Interviewer: How can a nanobody grip a surface that mixes greasy side chains with amides and charges? The target is regulatory protein RecX from Veillonellaceae.

Target sequence: MDYREAYEKALQLLNVRFLSEGELKAKLRRRGVDDDVLKDVVAALEGEHFLDDQRLARDVYRYYARKGQYGHLYIVNRLRRRCLPVPEDVERPDEYALAGNLVKRKFSYRADEARKAARFLQYRGFSPSVIRDVLEDFTVH

Starting nanobody: EVQLVESGGGVVQPGGSLRLSCVASRITSSSNIMAWYRQTPGNQRDWLATINNGGNTMYADSVKGRFTVSRDNAKNTVYLQMNSLRPEDTALYYCRDQTTGYWGQGTLVTVSS

The predicted pose of the binder on its target:
């Protein structure tokens, strides 16, 4: 696939969904575009304002943070899957408050439910220290 | 032939708002990526915002939070909502079909007290 064909294909992909540089390269590489052509296509797309990994990362971070169900580590993993940086200029979730609220709605604070609550919070990407602090509330009650 | 016609420009006071429209005479069903640019005399056109068919948007830092791009595919129209306008926003505003490379003729926005 030559430069013109790769550029046209990139526009078709971007018309459906804006992508990270890494996501676009992977999609084009899978279509047989070699690395020299990929470099030129990406440079042109950045110059034409089709690609902006920092902006996309902020949008993705804010999307998951607004759901009120995820800790920072979950969002970092979602960004990593999309080949995106961790943005520096976004508000992080208040993990202790969120985790406490989620557990209050899902569990009865019995000691025999603490392990399930820990796995539940770990899956949602809450930090180990937050998980430990929330589980101490279980043992107190 | 493809034509892009911008409208909605005018004179507005600082802090005011305007909504620009860009009507396309020929857009294939939703395949086109559309953008807004602006130009002051003696300068290159500055990119402001882009919108794709999926409704995803991107904005230049200079207009982030003040300008919003949107589209109505049934009317073949792209909009630029401009809020909190500043004298520095005074320019000729263009829409561009980023897929075909066609430019509109522009609509003038003047922000002055």
């Amino acid at each position: 696939m030559d430069y013109r064909e790769a550029y046209e294909k990139a526009l078709q992909l971007l018309n459906v969904r804006f992508l990270s540089e890494g996501e676009l390269k992977a999609k084009l590489r899978r279509r047989g575009v070699d690395d020299d052509v990929l470099k030129d296509v990406v440079a042109a797309l950045e110059g034409e304002h089709f690609l902006d990994d920092q902006r996309l990362a902020r949008d993705v971070y804010r999307y998951y943070a607004r759901k009120g169900q995820y800790g920072h580590l979950y969002i970092v993993n979602r960004l990593r899957r999309r080949c995106l940086p961790v943005p520096e200029d976004v508000e992080r979730p208040d993990e202790y408050a969120l985790a406490g609220n989620l557990v209050k709605r899902k569990f009865s604070y019995r000691a025999d439910e603490a392990r399930k609550a820990a796995r539940f919070l770990q899956y949602r990407g809450f930090s180990p220290s937050v998980i430990r602090d929330v589980l101490e509330d279980f043992t107190v009650h | 032939e493809v034509q892009l016609v911008e409208s909605g420009g005018g004179v507005v006071q600082p802090g005011g708002s305007l909504r620009l429209s860009c009507v396309a005479s020929r857009i294939t069903s939703s395949s086109n990526i559309m953008a807004w640019y602006r130009q002051t005399p003696g300068n290159q056109r500055d990119w402001l915002a882009t919108i794709n068919n999926g409704g995803n948007t991107m904005y230049a830092d200079s207009v982030k939070g003040r300008f919003t791009v949107s589209r109505d595919n049934a009317k073949n129209t792209v909009y630029l909502q401009m809020n909190s306008l500043r004298p520095e926003d005074t320019a000729l505003y263009y829409c561009r079909d980023q897929t075909t490379g066609y430019w509109g003729q522009g609509t003038l926005v003047t922000v002055s007290s």

Designer: It has to cover the nonpolar groups while leaving the polar ones with partners. The site includes the target's helical L11, L14, N15 and E48, and loop residues F18 and F50. Every structure and binding outcome here is predicted, not measured. Numbering runs sequentially along each chain, without an antibody scheme. Each trial mutates the template, meaning the best binder so far.

Interviewer: Would I33→V with M58→R likely compromise the binder's hold?

Designer: Yes, severely, by prediction. In the template, CDR1's I33 rests against target L14, N15 and F50, and CDR2's M58 against target F18, F50 and R55. The variant has no reliable pose. Valine is shorter, and arginine brings positive charge near the target's R55, so either could be responsible.

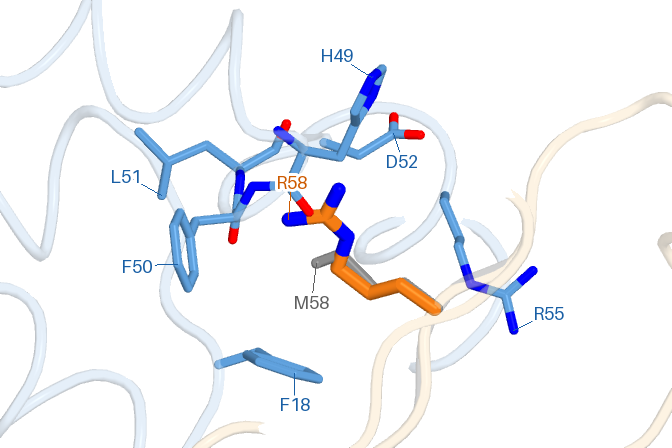
M58→R overlaid on the template's pose near target F18, F50 and R55, with the old side chain gray, the new one orange and target residues blue. Each close-up shows one of several predicted models, with close polar atoms joined by dashes; the text follows the consensus of the predictions, so the two can differ.

Interviewer: Claim: the M58→Y, T99→P variant binds about as well as the template. True or false?

Designer: False; predicted binding is far worse, with no dependable pose. Tyrosine may be too bulky for methionine's place beside target F18 and F50. Proline also constrains CDR3, where T99 only grazes target L11.

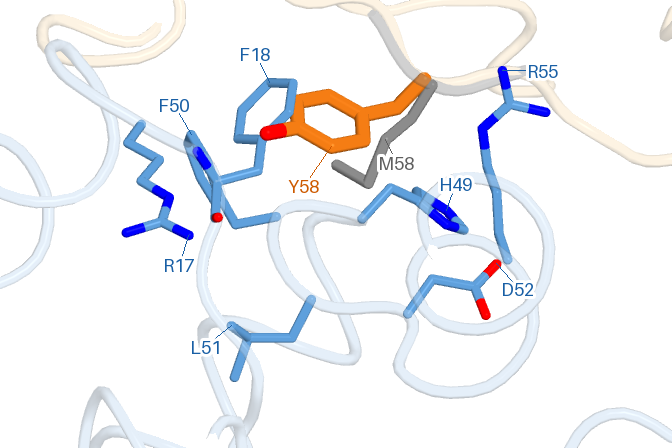
M58→Y overlaid on the template's pose near target F18, F50 and R55.

Interviewer: Can S31→T with I33→V be regarded as beneficial?

Designer: No, the pair is computed to be very detrimental, leaving the placement uncertain. CDR1's S31 hydrogen-bonds to target N15 through its backbone, which threonine could also do. Both trials with valine at 33 fare badly, hinting that this position needs bulk, though neither isolates it.

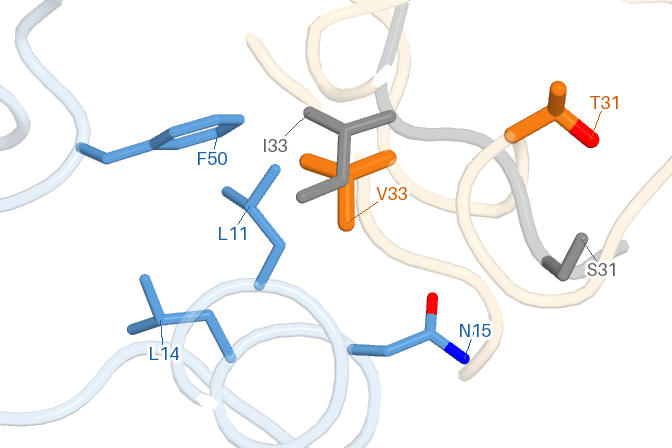
I33→V and S31→T beside target L11, L14, N15 and F50.

Interviewer: Would N56→Q, in CDR2, weaken the hold?

Designer: Unlikely; the predicted hold tightens. Asparagine simply lies against target F18. Glutamine keeps that contact, reaches target R17 and hydrogen-bonds to F18's backbone. Its extra methylene plausibly brings the amide within reach of the loop. Q56 enters the template.

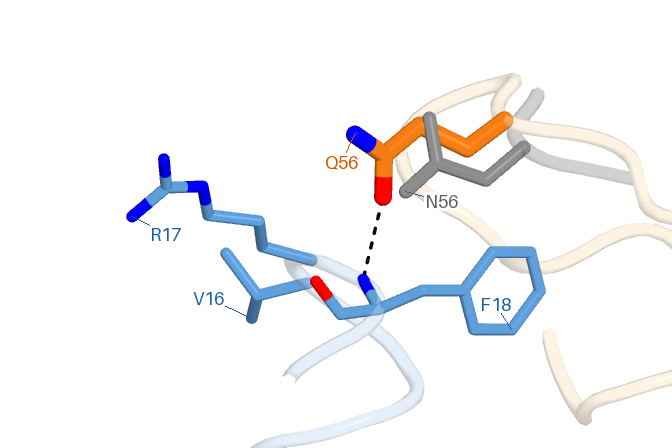
N56→Q beside target V16, R17 and F18.

Interviewer: True or false: I51→M with Q56→I leaves binding about equal?

Designer: False; the variant is expected to bind far worse, and its pose is unresolved. Isoleucine cannot replace Q56's side-chain hydrogen bonding to the target loop. CDR2's I51 has no consistent target contact, but changing it could disturb the binder's own packing.

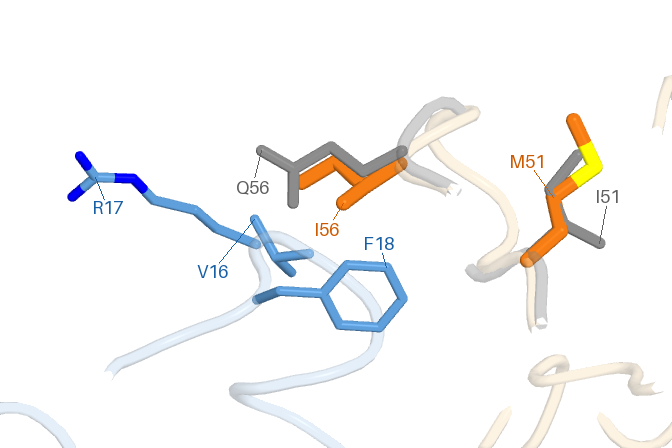
Q56→I and I51→M overlaid on the template's pose near target V16, R17 and F18.

Interviewer: Do I51→E and N53→Y benefit engagement?

Designer: No, they are predicted to be detrimental. Position 51 still has no lasting target contact, and Y53 keeps N53's backbone hydrogen bonds to target N15, yet the pose shifts. These contacts don't explain the loss.

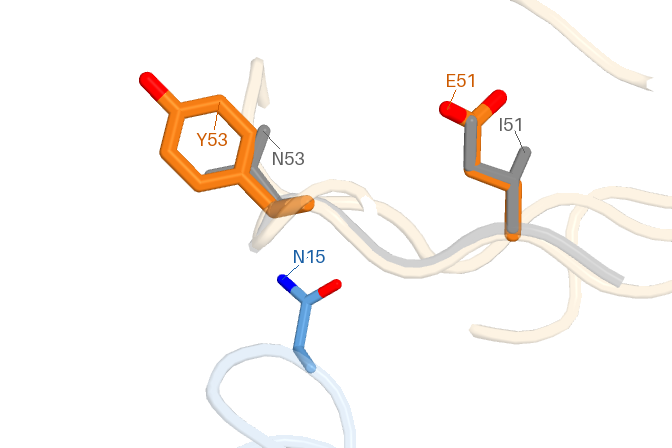
N53→Y and I51→E near target N15.

Interviewer: Would Q56→V with M58→I likely loosen the grip?

Designer: Yes, greatly, in the prediction, and no credible pose emerges. Both binder residues normally touch target F18. Valine removes the amide at 56, while isoleucine keeps 58 nonpolar but changes its shape. Their effects can't be separated here.

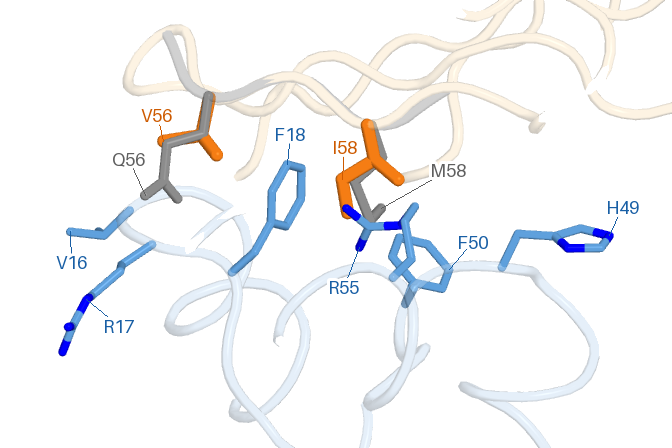
M58→I and Q56→V overlaid on the template's pose near target R17, F18, F50 and R55.

Interviewer: Claim: I33→F with G54→P binds about as well as the template. True or false?

Designer: False; predicted binding is better. F33 keeps isoleucine's contacts and adds target L11 and F18, plausibly filling the hydrophobic patch more completely. In CDR2, P54 rests against target N15, giving up glycine's backbone hydrogen bond.

The bonding around N15 rearranges: binder S30 and N52 gain hydrogen bonds to it, while S31 and N53 each lose one. Binder Q56 also leaves target R17. Both mutations carry forward, and neither can take sole credit.

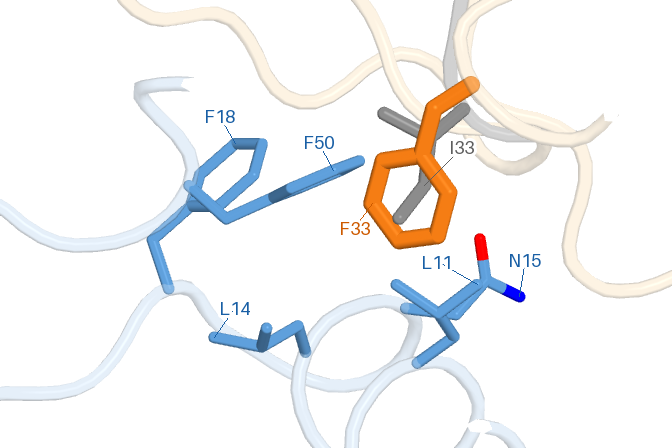
I33→F among target L11, L14, N15, F18 and F50.

Interviewer: Can S31→K, N52→Q and N53→D be counted as helpful?

Designer: No, they are modelled as highly detrimental, with no trustworthy pose. All three positions meet target N15, and CDR2's N52 hydrogen-bonds to the backbone of both L14 and N15. Lengthening that amide while adding charges nearby could upset this network.

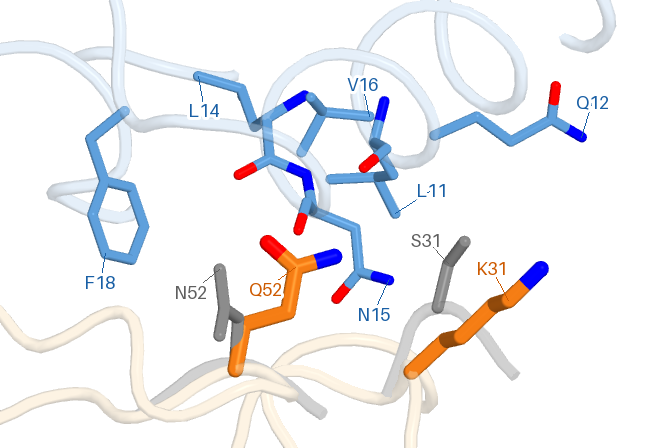
N52→Q and S31→K overlaid on the template's pose near target Q12, L14 and N15.

Interviewer: Would S31→F, N52→E and R96→N compromise the hold?

Designer: Yes, the expected hold is far weaker, and the binder's placement is unclear. Glutamate lacks the hydrogen-bond donor that N52 offers the target backbone. Replacing CDR3's R96 removes its salt bridge to target E48, and phenylalanine may crowd target Q12 and N15. Any of these could contribute.

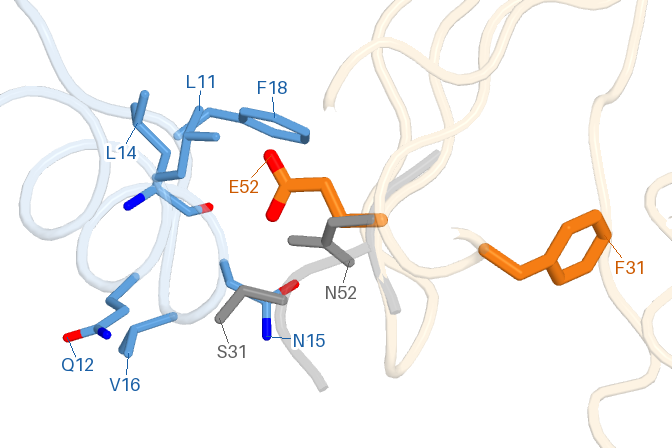
N52→E and S31→F overlaid on the template's pose near target Q12, L14 and N15.

Interviewer: True or false: S31→N, F33→Y and T57→L leave binding about equal?

Designer: False; computed binding is far worse, without a convincing pose. Tyrosine would bring a hydroxyl into F33's largely greasy surroundings. But S31 also touches target Q12 and N15, and CDR2's T57 brushes target F18, so the cause stays open.

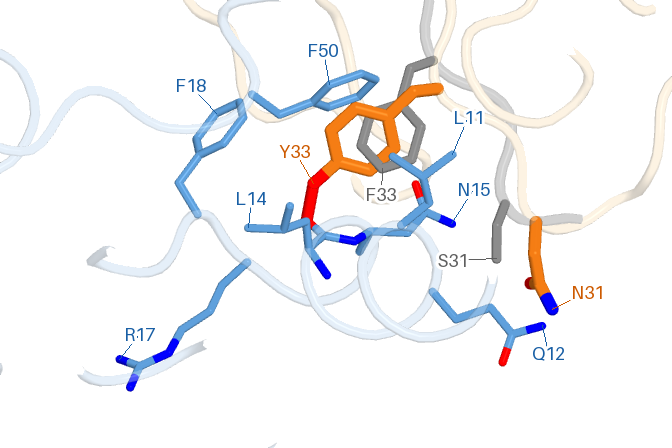
F33→Y and S31→N near target L11, Q12, N15, F18 and F50.

Interviewer: Is Q98→M, in CDR3, beneficial?

Designer: No, it is predicted to be strongly detrimental. In this template, Q98 touches target F50 and hydrogen-bonds to the backbone of target E48. Methionine keeps only the F50 contact. Elsewhere, binder S30 and N52 lose hydrogen bonds to target N15, although S31 regains one. I infer that the amide helps set the whole binder's position.

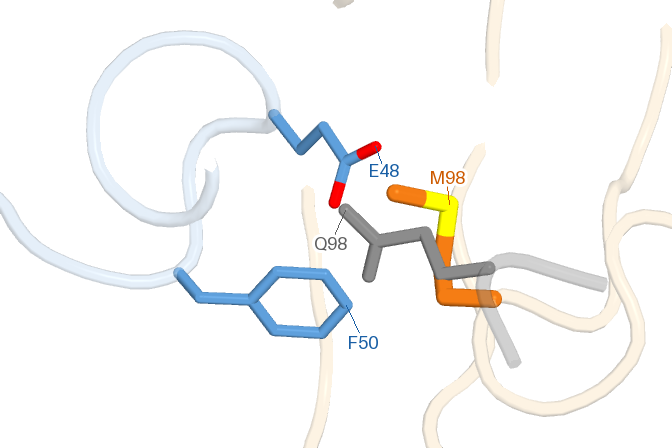
Q98→M beside target E48 and F50.

Interviewer: Would N52→Q alone weaken the hold?

Designer: Yes, drastically, according to the prediction, and no reliable pose remains. The amide is the same but sits one methylene farther out. That suggests N52's bonds to the backbone of target L14 and N15 depend on its short reach. This mutation could by itself account for the loss with S31→K and N53→D.

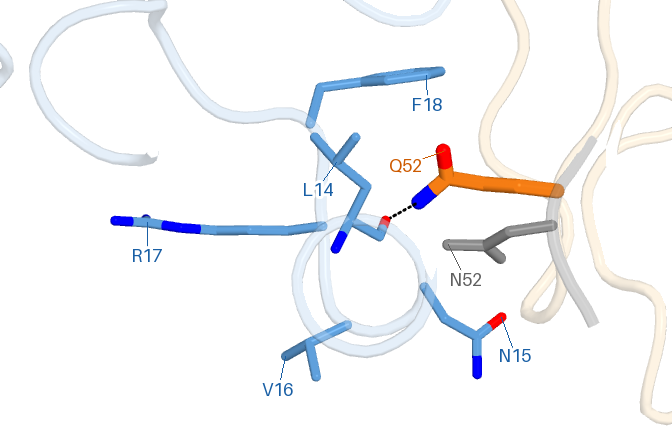
N52→Q beside target L14, N15 and F18.

Interviewer: Claim: F33→Y, T57→Y and Y59→G together match the template. True or false?

Designer: False; modelled binding is far worse. Y33 hydrogen-bonds to the backbone of target L11 and N15 but loses target F18. In CDR2, Y57 only skims F18, and G59 gains a backbone hydrogen bond to target R55. Meanwhile, binder N52 and Q56 lose bonds to the backbone of target N15 and V16, respectively. The new hydrogen bonds apparently don't compensate, though no single mutation can be blamed.

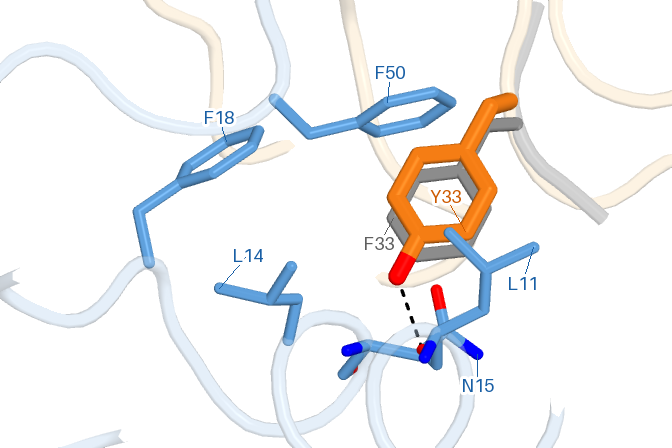
F33→Y among target L11, L14, N15, F18 and F50.

Interviewer: Do F33→V and Q56→I help engagement?

Designer: No, they are expected to harm it greatly, and the pose is indeterminate. Valine has much less surface for the patch around target L11, L14 and F50, while isoleucine forfeits Q56's bond to target V16's backbone. Both substitutions also appear in earlier losses, always with another mutation.

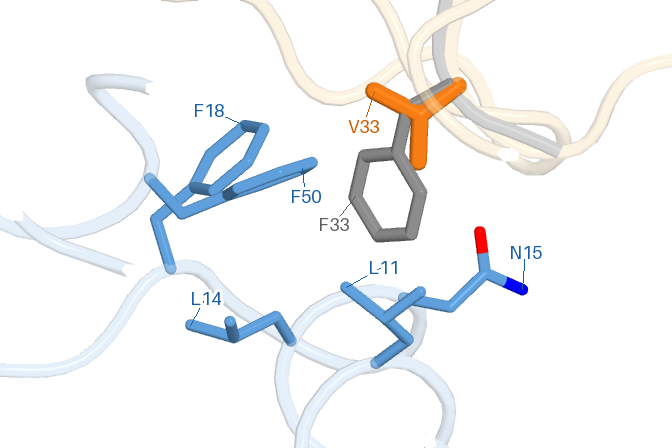
F33→V overlaid on the template's pose near target L11, L14, F18 and F50.

Interviewer: Would S31→I, M58→I and G101→F compromise the hold?

Designer: Unlikely; the hold is predicted to tighten. I31 keeps serine's contacts with target Q12 and N15 and adds L11. I58 stays against target F18, trading F50 for R55. In CDR3, F101 reaches target E48, where glycine has no steady contact. Added nonpolar surface may explain the gain, and all three join the template. Isoleucine at 58 is tolerated here, which casts suspicion on Q56→V in their earlier pairing.

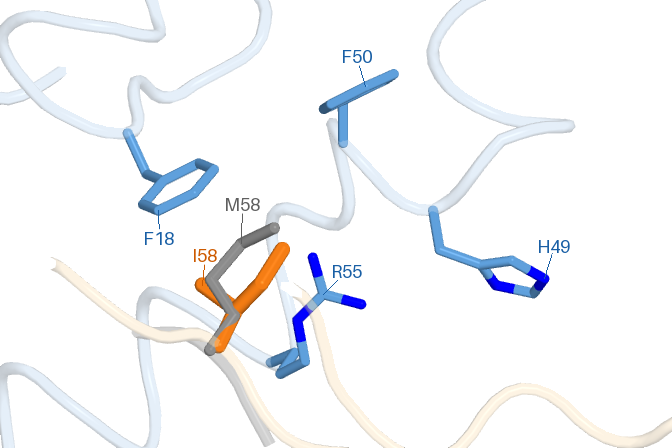
M58→I near target F18, F50 and R55.

Interviewer: True or false: I31→S with Q56→N binds about as well as the template?

Designer: True, about equally, by prediction. S31 keeps target N15 but loses L11 and Q12, and N56 keeps target F18 without the hydrogen bond to V16. Those contacts seem dispensable in this background, so the previous gain may owe more to I58 or F101. The template stands.

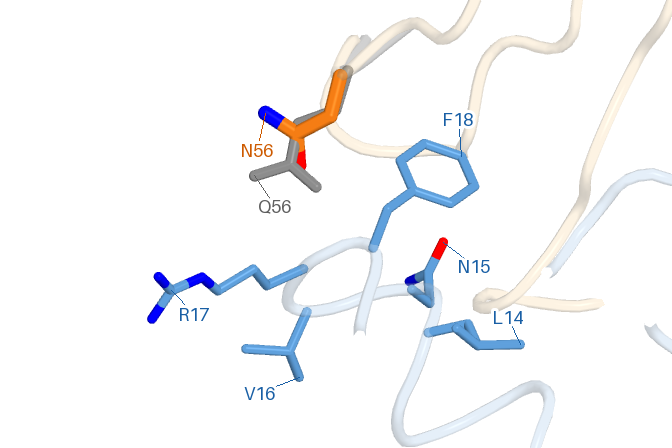
Q56→N beside target V16, R17 and F18.

Interviewer: Which design comes out best overall?

Designer: The one carrying S31→I, I33→F, G54→P, N56→Q, M58→I and G101→F. It has a confidently modelled interface and is predicted to bind far better than the starting nanobody.

Final sequence: EVQLVESGGGVVQPGGSLRLSCVASRITSSINFMAWYRQTPGNQRDWLATINNPGQTIYADSVKGRFTVSRDNAKNTVYLQMNSLRPEDTALYYCRDQTTFYWGQGTLVTVSS

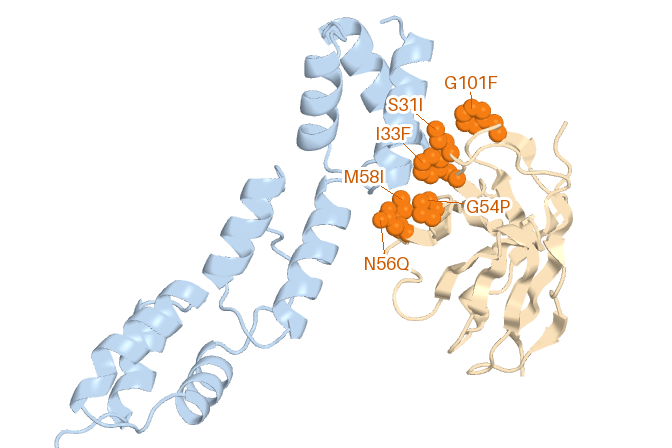
The final complex, with the target pale blue, the binder pale orange and side chains that differ from the start as orange spheres.

Interviewer: So what does this target want from a binder?

Designer: The predictions favor a hydrophobic center with precisely placed amides around it. Phenylalanine at binder position 33 covers the patch formed by target L11, L14, F18 and F50, with isoleucine or methionine at 58 beside F18. The best-supported requirements are asparagine at 52, bonding to the backbone of target L14 and N15, and glutamine at 98, bonding to that of target E48.

Position 56 suits either amide, and 31 accepts serine or isoleucine. Binder P54 and F101 belong to favored combinations, though their separate contributions are unknown. The final model also pairs binder R96 with target E48, and framework D61 and K64 with target R58 and D59, in salt bridges.

Avoid lengthening N52 or replacing Q98's amide with a nonpolar group. More tentatively, since these appear only in combinations, avoid valine or tyrosine at 33, branched nonpolar residues at 56, and arginine or tyrosine at 58.